Mutating a minibinder against phosphoserine phosphatase

A glutamate sits on a helix near the C-terminus of phosphoserine phosphatase from Betaproteobacteria, with charged residues on one side and a patch of mostly nonpolar ones on the other. A 70-residue minibinder was modelled against this surface and then mutated, with each mutant built on the current lead. All structures and binding effects described here were computed, not measured.

Target sequence: MNLVIQSPAPLDTVHHKPLLGLARGSRLTPIDAHALRIEHAEPAQRADLEVYCGTHQLDYAFVEAGRTLADFGLVAMDMDSTLITIECIDEIADFCGLKAEVAAITEASMRGEIKDFNESLTRRVALLKGLDASALERVYEERLQLSPGAEKMLAGAKAAGLKTLLVSGGFTFFTERLKARLGLDYTRANTLEIVDGKLTGRVIGEIVNADVKARTLAETCAQIGIEPGRAIAMGDGSNDLKMMGVAGLSVAFRAKPVVREAASVAFNFVGLDGLLRLF

Starting binder sequence: GVEEHLRRQNLDRSFIRQALRFLLKNYPEEADEFFDLMNYYEAGDREKVIDTLDELGRKHPDFADHLRRL

This is the structural model for those sequences.
């Protein structure tokens, strides 16, 4: 196994000897100023490496040697708190004065405390009834920001031949705009019903829950002509877990504890472009 | 069953992680149980961790075999 170590700041060389020793590896090679690779690292050393890396704000990943980014054909990613820095529904609710109430439900859902995602989303969207739809544009223009490294990650994935899928329990208003802005290949999200310029408090069509995310990844793989094992799945919340299980590689991005423990790799400190350094 | 085996184990973070990763790879439909398992583990509720793992092992014999190898 290769061990890849990454840092959001330039990786201080003081860490080289401790990391090589902890990994029980054979050779340490810098990738760039922010990352290094240790060959023949022992996965049994994970617990010690996690303590060291957490203490020093380093991310670590055990990666099968010989794999390249081009061996994959799809990168699938969640939108809220993964591709972008916010939870859009919480920010929309701010325009109703309900941000705290909606955000509490959103957080509980992402931690997996609310088992029925469809009920959770339906309740949150119902609270938005009567809101002027212009609030959606204001959230996009004034509050939405891409996560660190998002554009670099997408550019690197496309250069390696991967298609991109944005699959979200959030809303088509945002995913359609992000698709155009970022040149994404595929999107799937929920549609807010708007009548006479106002939100009705309803979602149109099938709700994009964990099962739908997993199915969408598999269907997109079939459309592209690849097996799901050639997909990468990136997310932060419990509703990404089923999709991560279908993919060949999963990345927990600043994720909830259950997601971080279950995923192949966790990025706790680096941006999304950390994906490009794994190979 | 695996309950007797689990009672002899140090059900530490490494053990739980290996269990979750097996379940995610082979039984992603069980993802709703992952929160409960992590919550019991974080709360230090050893008995509920054992009960949850044992129940999943009874449902999925290859998971039971995996747990025995840990």
């Amino acid at each position: 196994m290769n061990l890849v170590i990454q840092s959001p700041a330039p990786l201080d060389t003081v860490h080289h000897k401790p990391l090589l020793g902890l990994a029980r590896g054979s050779r340490l090679t810098p990738i760039d100023a922010h990352a290094l690779r240790i060959e023949h690292a022992e996965p049994a050393q994970r617990a010690d490496l996690e303590v060291y890396c957490g203490t020093h704000q380093l991310d670590y990943a055990f990666v099968e040697a010989g794999r390249t980014l081009a061996d994959f054909g799809l990168v699938a990613m969640d939108m809220d708190s993964t591709l972008i820095t916010i939870e859009c529904i919480d920010e929309i609710a701010d325009f109703c004065g309900l941000k705290a109430e909606v955000a509490a439900i959103t957080e509980a859902s992402m931690r997996g405390e609310i088992k029925d995602f469809n009920e959770s989303l339906t309740r949150r969207v119902a609270l938005l009834k009567g809101l002027d739809a212009s609030a959606l544009e204001r959230v996009y223009e004034e509050r939405l920001q891409l996560s660190p490294g998002a554009e670099k990650m997408l550019a690197g994935a496309k250069a390696a031949g991967l298609k991109t899928l944005l699959v979200s329990g959030g809303f088509t208003f945002f995913t359609e705009r992000l698709k155009a802005r970022l040149g994404l290949d595929y999107t799937r999200a929920n549609t807010l019903e708007i009548v006479d310029g106002k939100l009705t408090g309803r979602v149109i069509g099938e709700i994009v829950n964990a099962d739908v995310k997993a199915r969408t990844l598999a269907e997109t793989c079939a459309q592209i002509g690849i097996e799901p094992g050639r997909a990468i799945a990136m997310g932060d919340g419990s509703n990404d877990l089923k999709m991560m299980g279908v993919a060949g590689l999963s990345v927990a991005f600043r994720a909830k504890p259950v997601v971080r423990e279950a995923a192949s790799v966790a990025f706790n400190f680096v941006g999304l472009d950390g994906l490009l350094r794994l190979f | 069953g695996v309950e007797e085996h689990l009672r002899r184990q140090n059900l530490d973070r490494s053990f739980i992680r290996q269990a979750l990763r097996f379940l995610l790879k082979n039984y992603p439909e069980e993802a709703d149980e992952f929160f409960d398992l992590m919550n019991y583990y974080e709360a230090g509720d050893r008995e509920k961790v054992i009960d949850t793992l044992d129940e999943l092992g009874r449902k999925h014999p290859d998971f039971a075999d995996h747990l025995r190898r840990l």

That glutamate is the target's E261. In the starting model, the binder met it and its surroundings with its second and third helices. Binder R13 formed salt bridges with target E50 and E261, binder L24 lay on the nonpolar patch, and binder D36 paired with target K115.

The first mutant carried L24I, and it was predicted to bind far more loosely. On the binder's second helix, L24 had rested against target L241, M244, G245 and A262. Isoleucine is just as greasy but branches closer to the backbone, so its shape may have suited the patch less well. The mutant could not be placed reliably, which left no new contacts to inspect.

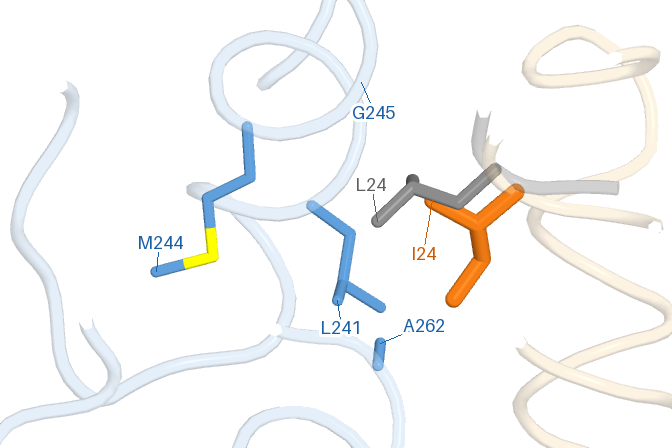
Binder mutation L24I, with the old side chain in gray, the new one in orange, and target L241, M244, G245 and A262 in blue. These views use one predicted model apiece and draw its polar contacts as dashes; some don't hold up in repeat predictions, and the text doesn't count them.

Benchmarked against the current lead, R17W ranked far lower for predicted binding. Binder R17, also on the second helix, had leaned on target R46 and E261. Tryptophan removed a positive charge near R46, yet the model found no convincing pose. Perhaps a flexible cation near E261 was worth more than that repulsion cost.

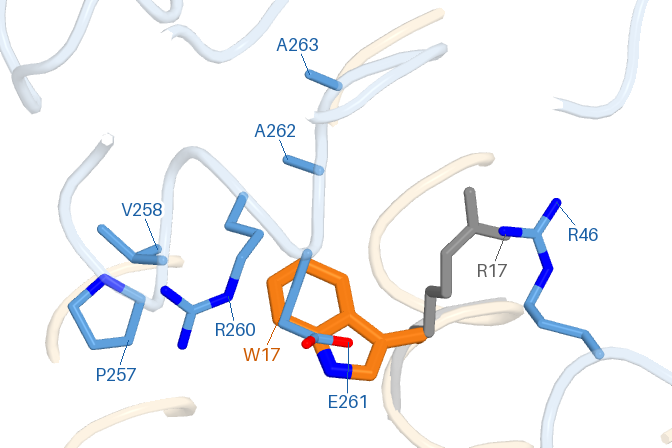
R17W laid onto the earlier design's pose, near target R46, R260 and E261.

After L24D, the computed affinity was far lower. A short, charged side chain replaced the leucine that had covered target L241 and M244, and no dependable complex emerged. Stripping water from a carboxylate is costly, and this patch probably offered little in return.

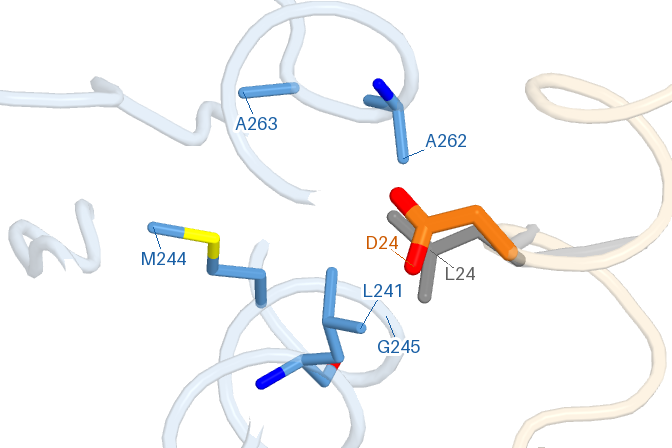
L24D superimposed on the earlier pose, beside target L241, M244, G245 and A262.

For predicted binding, A31R was strongly detrimental. Binder A31, on the third helix, had sat against target K242. The mutant's position was uncertain, but a long cation in place of a methyl group could have both crowded that lysine and repelled it.

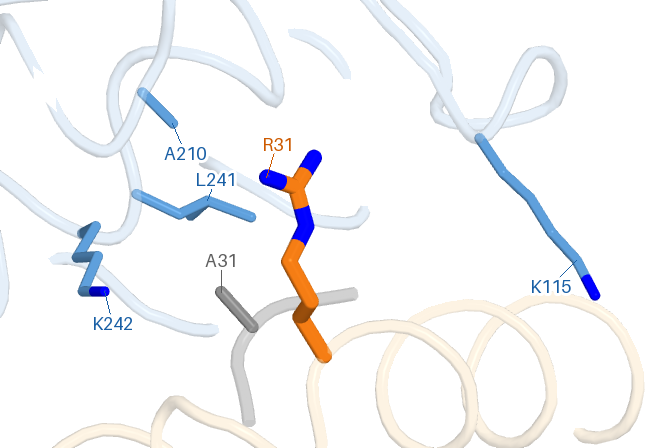
A31R with target K115, L241 and K242.

With R17F in place, the binder was expected to hold the target far more loosely, and it had no trustworthy pose. Like tryptophan, phenylalanine put a rigid, neutral ring where arginine had met target R46 and E261. The two results suggested that this charged corner was a poor home for aromatics.

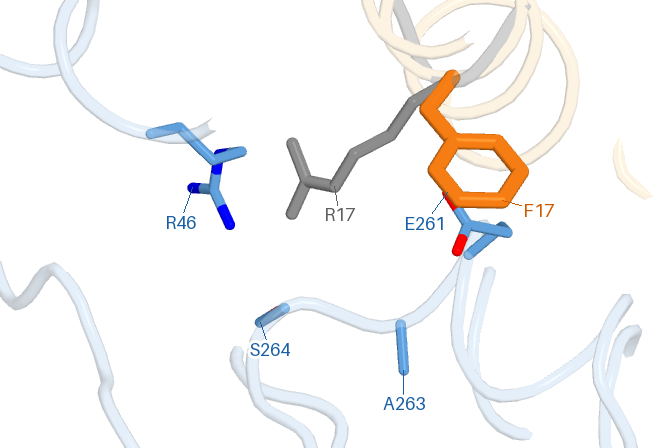
R17F laid onto the earlier pose, near target R46, E261, A263 and S264.

The L24Q mutant ranked far below the current lead in modelled binding. Glutamine is uncharged, but it still brought a polar group to the leucine's place by target L241 and M244, and the binder again lacked a reliable placement. Avoiding a charge was apparently not enough at this position.

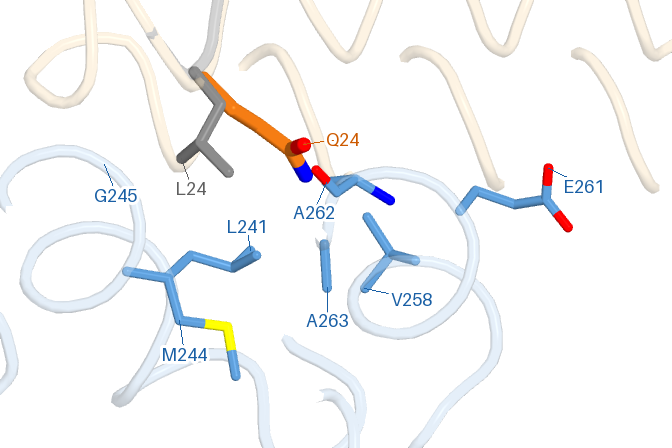
L24Q overlaid on the earlier pose, among target L241, M244, G245 and A262.

After P28D and F35S together, the predicted affinity was far lower. Binder P28, in a loop, had only grazed target K242 and G245, while F35 on the third helix had lain against target G112 and E113. Losing the aromatic surface could have hurt, as could adding the acid. With no credible pose and neither mutation tested alone, their effects could not be separated.

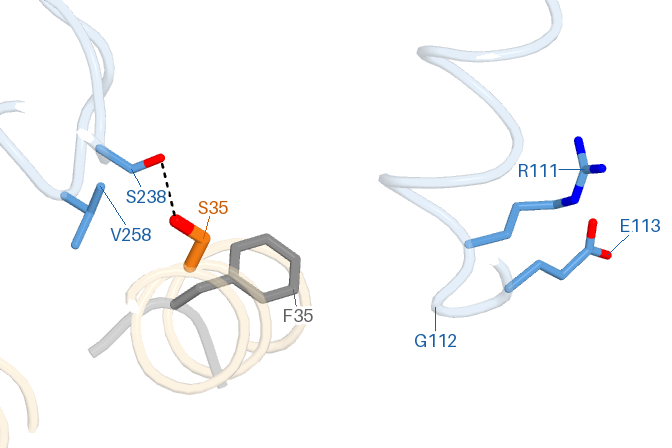
F35S near target R111, G112, E113 and S238.

The pairing of P28Y and M38Y was strongly beneficial for predicted binding, and this mutant became the current lead. Where proline had hardly reached the target, Y28 lay against K242, G245 and V246. On the third helix, Y38 kept the methionine's contacts with target V258 and E261 and added P257. Both rings offered broad surfaces for packing, so this comparison could not assign the gain to either.

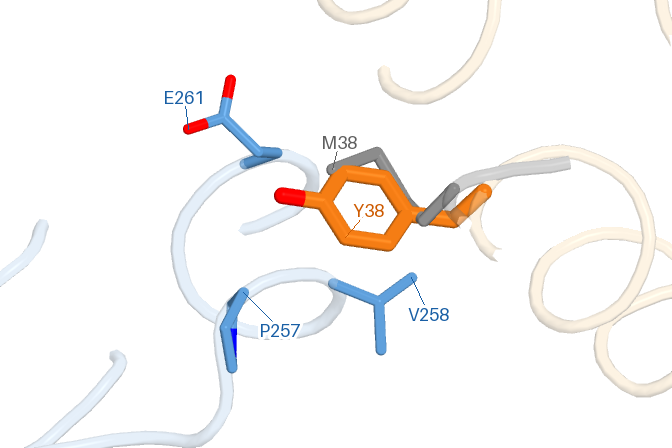
M38Y beside target P257, V258 and E261.

Once R21K was introduced, the binder was predicted to bind more loosely. R21, on the second helix, had pressed against target A262 and hydrogen bonded to the backbone of A263. Lysine did neither and sat near the like charge of target R46, while binder R17 lost its packing on E261. The position seemed to need arginine's guanidinium group for more than its charge.

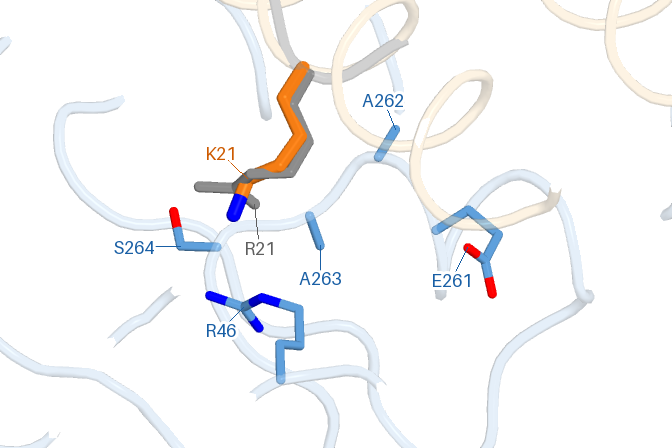
R21K with target R46, A262 and A263.

Compared with the current lead, F34M ranked far higher for computed binding and was carried forward. Its own contacts explained little: on the third helix, F34 had brushed target V258, and M34 only brushed V258 and A262. Elsewhere, binder L20 settled against target A262 and binder D32 against K115. The flexible methionine may have let the helices seat better.

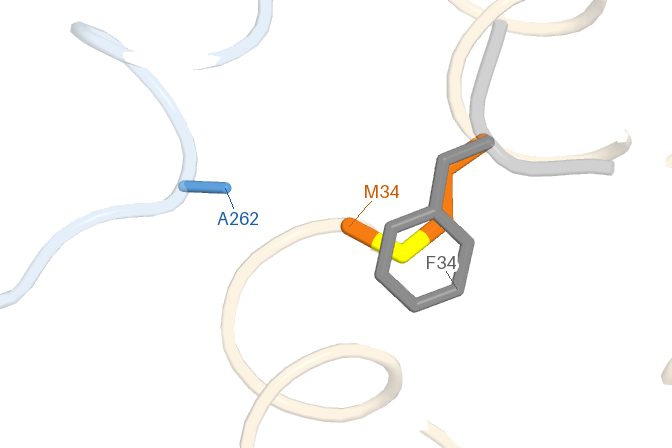
F34M next to target A262.

After Y38M, which restored the starting residue, the predicted affinity was higher, and the current lead now carried only P28Y and F34M. Methionine touched target P257, V258 and E261 just as tyrosine had. Binder F35 gained contact with target M110 and binder E42 with P257, while D32 lost its contact with K115. The result hinted that P28Y had driven the earlier paired gain, although F34M had changed the background in between.

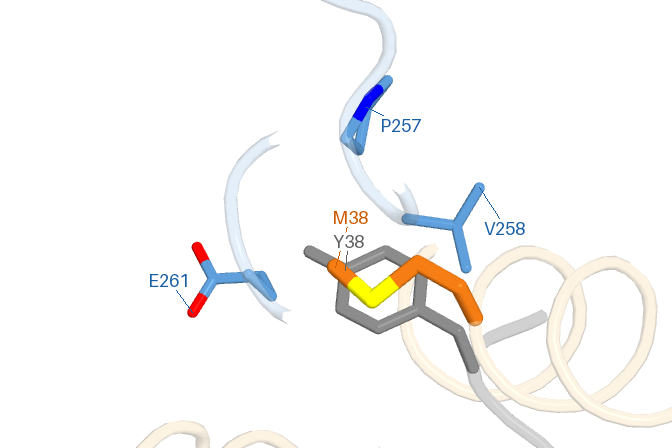
Y38M beside target P257, V258 and E261.

For modelled binding, R21Y was strongly detrimental. In the current lead, R21 hydrogen bonded to the target backbone at E261, A263 and S264 and rested on A262. Tyrosine merely skimmed A262, A263 and S264. Binder K25 gained a hydrogen bond to the backbone of target A247, and F35 traded target M110 for L241, but these changes apparently could not make up for the arginine.

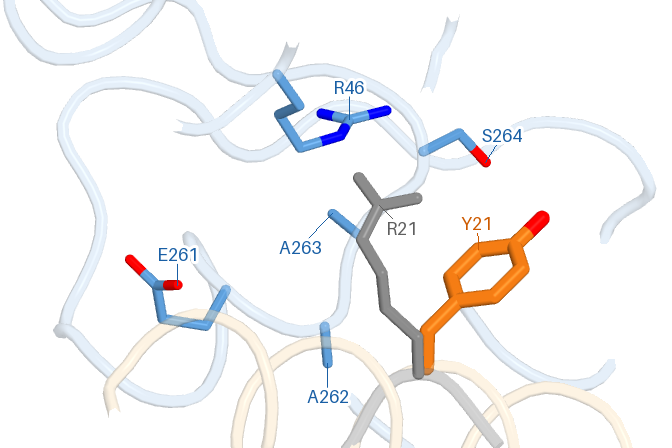
R21Y with target E261, A262, A263 and S264.

With both R21H and Y28E, the binder was expected to bind far more loosely. Histidine kept the backbone bond to target E261 and the contact with A262, but lost the bonds to A263 and S264. E28 still touched target K242 but gave up G245 and V246, and binder F35 again moved from M110 to L241. Both mutated positions lost contacts, so either could have contributed.

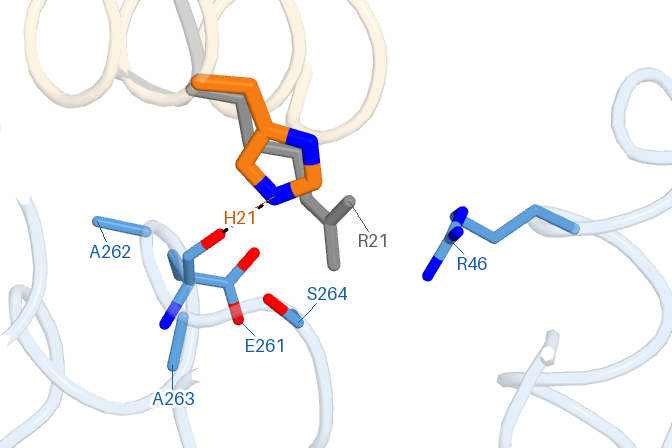
R21H near target R46, E261, A262 and A263.

The mutant combining R13H and M34L ranked far below the current lead for predicted binding, with no reliable pose. R13, on the second helix, had bridged to target E50 and E261, a job that a shorter, mostly neutral histidine would struggle to do. M34 had only lightly touched target L241, V258 and A262, but that position had already mattered once, so leucine could not be ruled out as a cause.

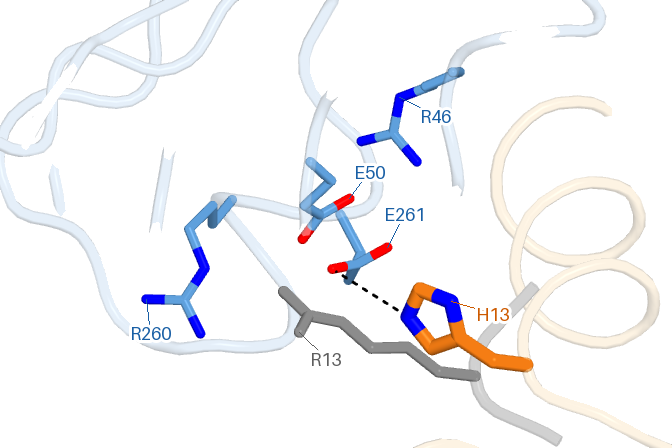
R13H with target R46, E50, R260 and E261.

After R21I, the computed affinity was far lower. Isoleucine preserved the packing on target A262, but its side chain could not hydrogen bond to the backbone at E261, A263 or S264. Every replacement at this position had lost some or all of arginine's backbone bonds, making that the likeliest common explanation.

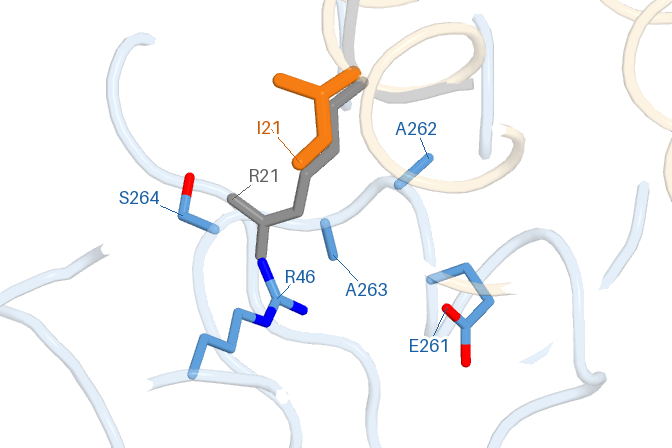
R21I alongside target E261, A262, A263 and S264.

L24I, now made on the current lead, was strongly detrimental to predicted binding, as it had been at the start. Leucine had still occupied the patch of target L241, M244, G245 and A262, and the isoleucine mutant again could not be placed with confidence. Gains elsewhere did not seem to have relaxed the need for leucine's shape.

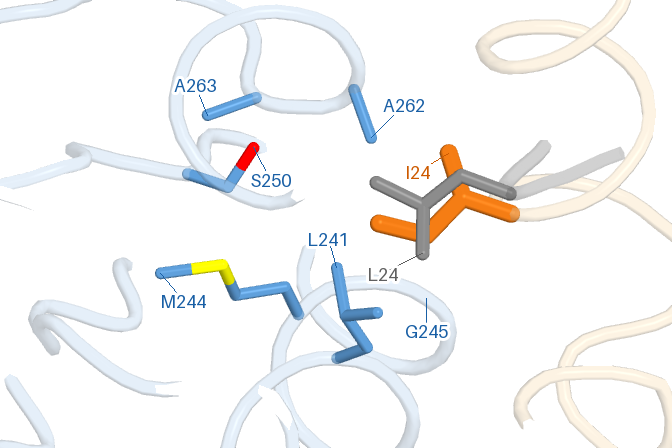
L24I among target L241, M244, G245, S250 and A262.

The best design overall was the starting binder with P28Y and F34M. It ranked far above the start for predicted binding, and its interface was modelled with confidence.

Final binder sequence: GVEEHLRRQNLDRSFIRQALRFLLKNYYEEADEMFDLMNYYEAGDREKVIDTLDELGRKHPDFADHLRRL

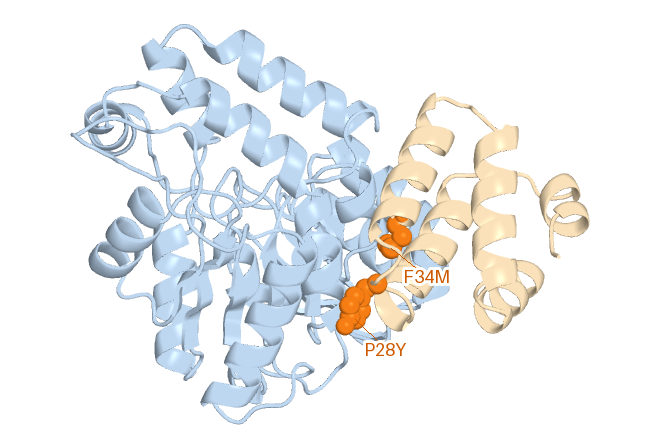
The whole final complex, with the target in pale blue, the binder in pale orange, and the side chains that differ from the start as orange spheres.

On the binder's second helix, the predictions favored arginines facing the target's polar groups and leucine facing its nonpolar patch. In the final model, R13 and R17 formed salt bridges with target E50 and E261, though R13 was never mutated alone. R21 bonded to the target backbone at E261, A263 and S264, and L24 covered L241, M244, G245 and A262.

Beyond that helix, they favored a tyrosine at binder position 28 lying across target K242, G245 and V246, a small residue at 31, and methionine over the aromatics tried at 34 and 38. Binder F35 against target M110 and S238, and D36 paired with K115, extended the interface, although their separate contributions were untested. The changes to avoid, by these predictions, were polar or beta-branched residues at 24, aromatic rings at 17, a bulky cation at 31, and any swap that gave up R21's backbone hydrogen bonds, even one to lysine.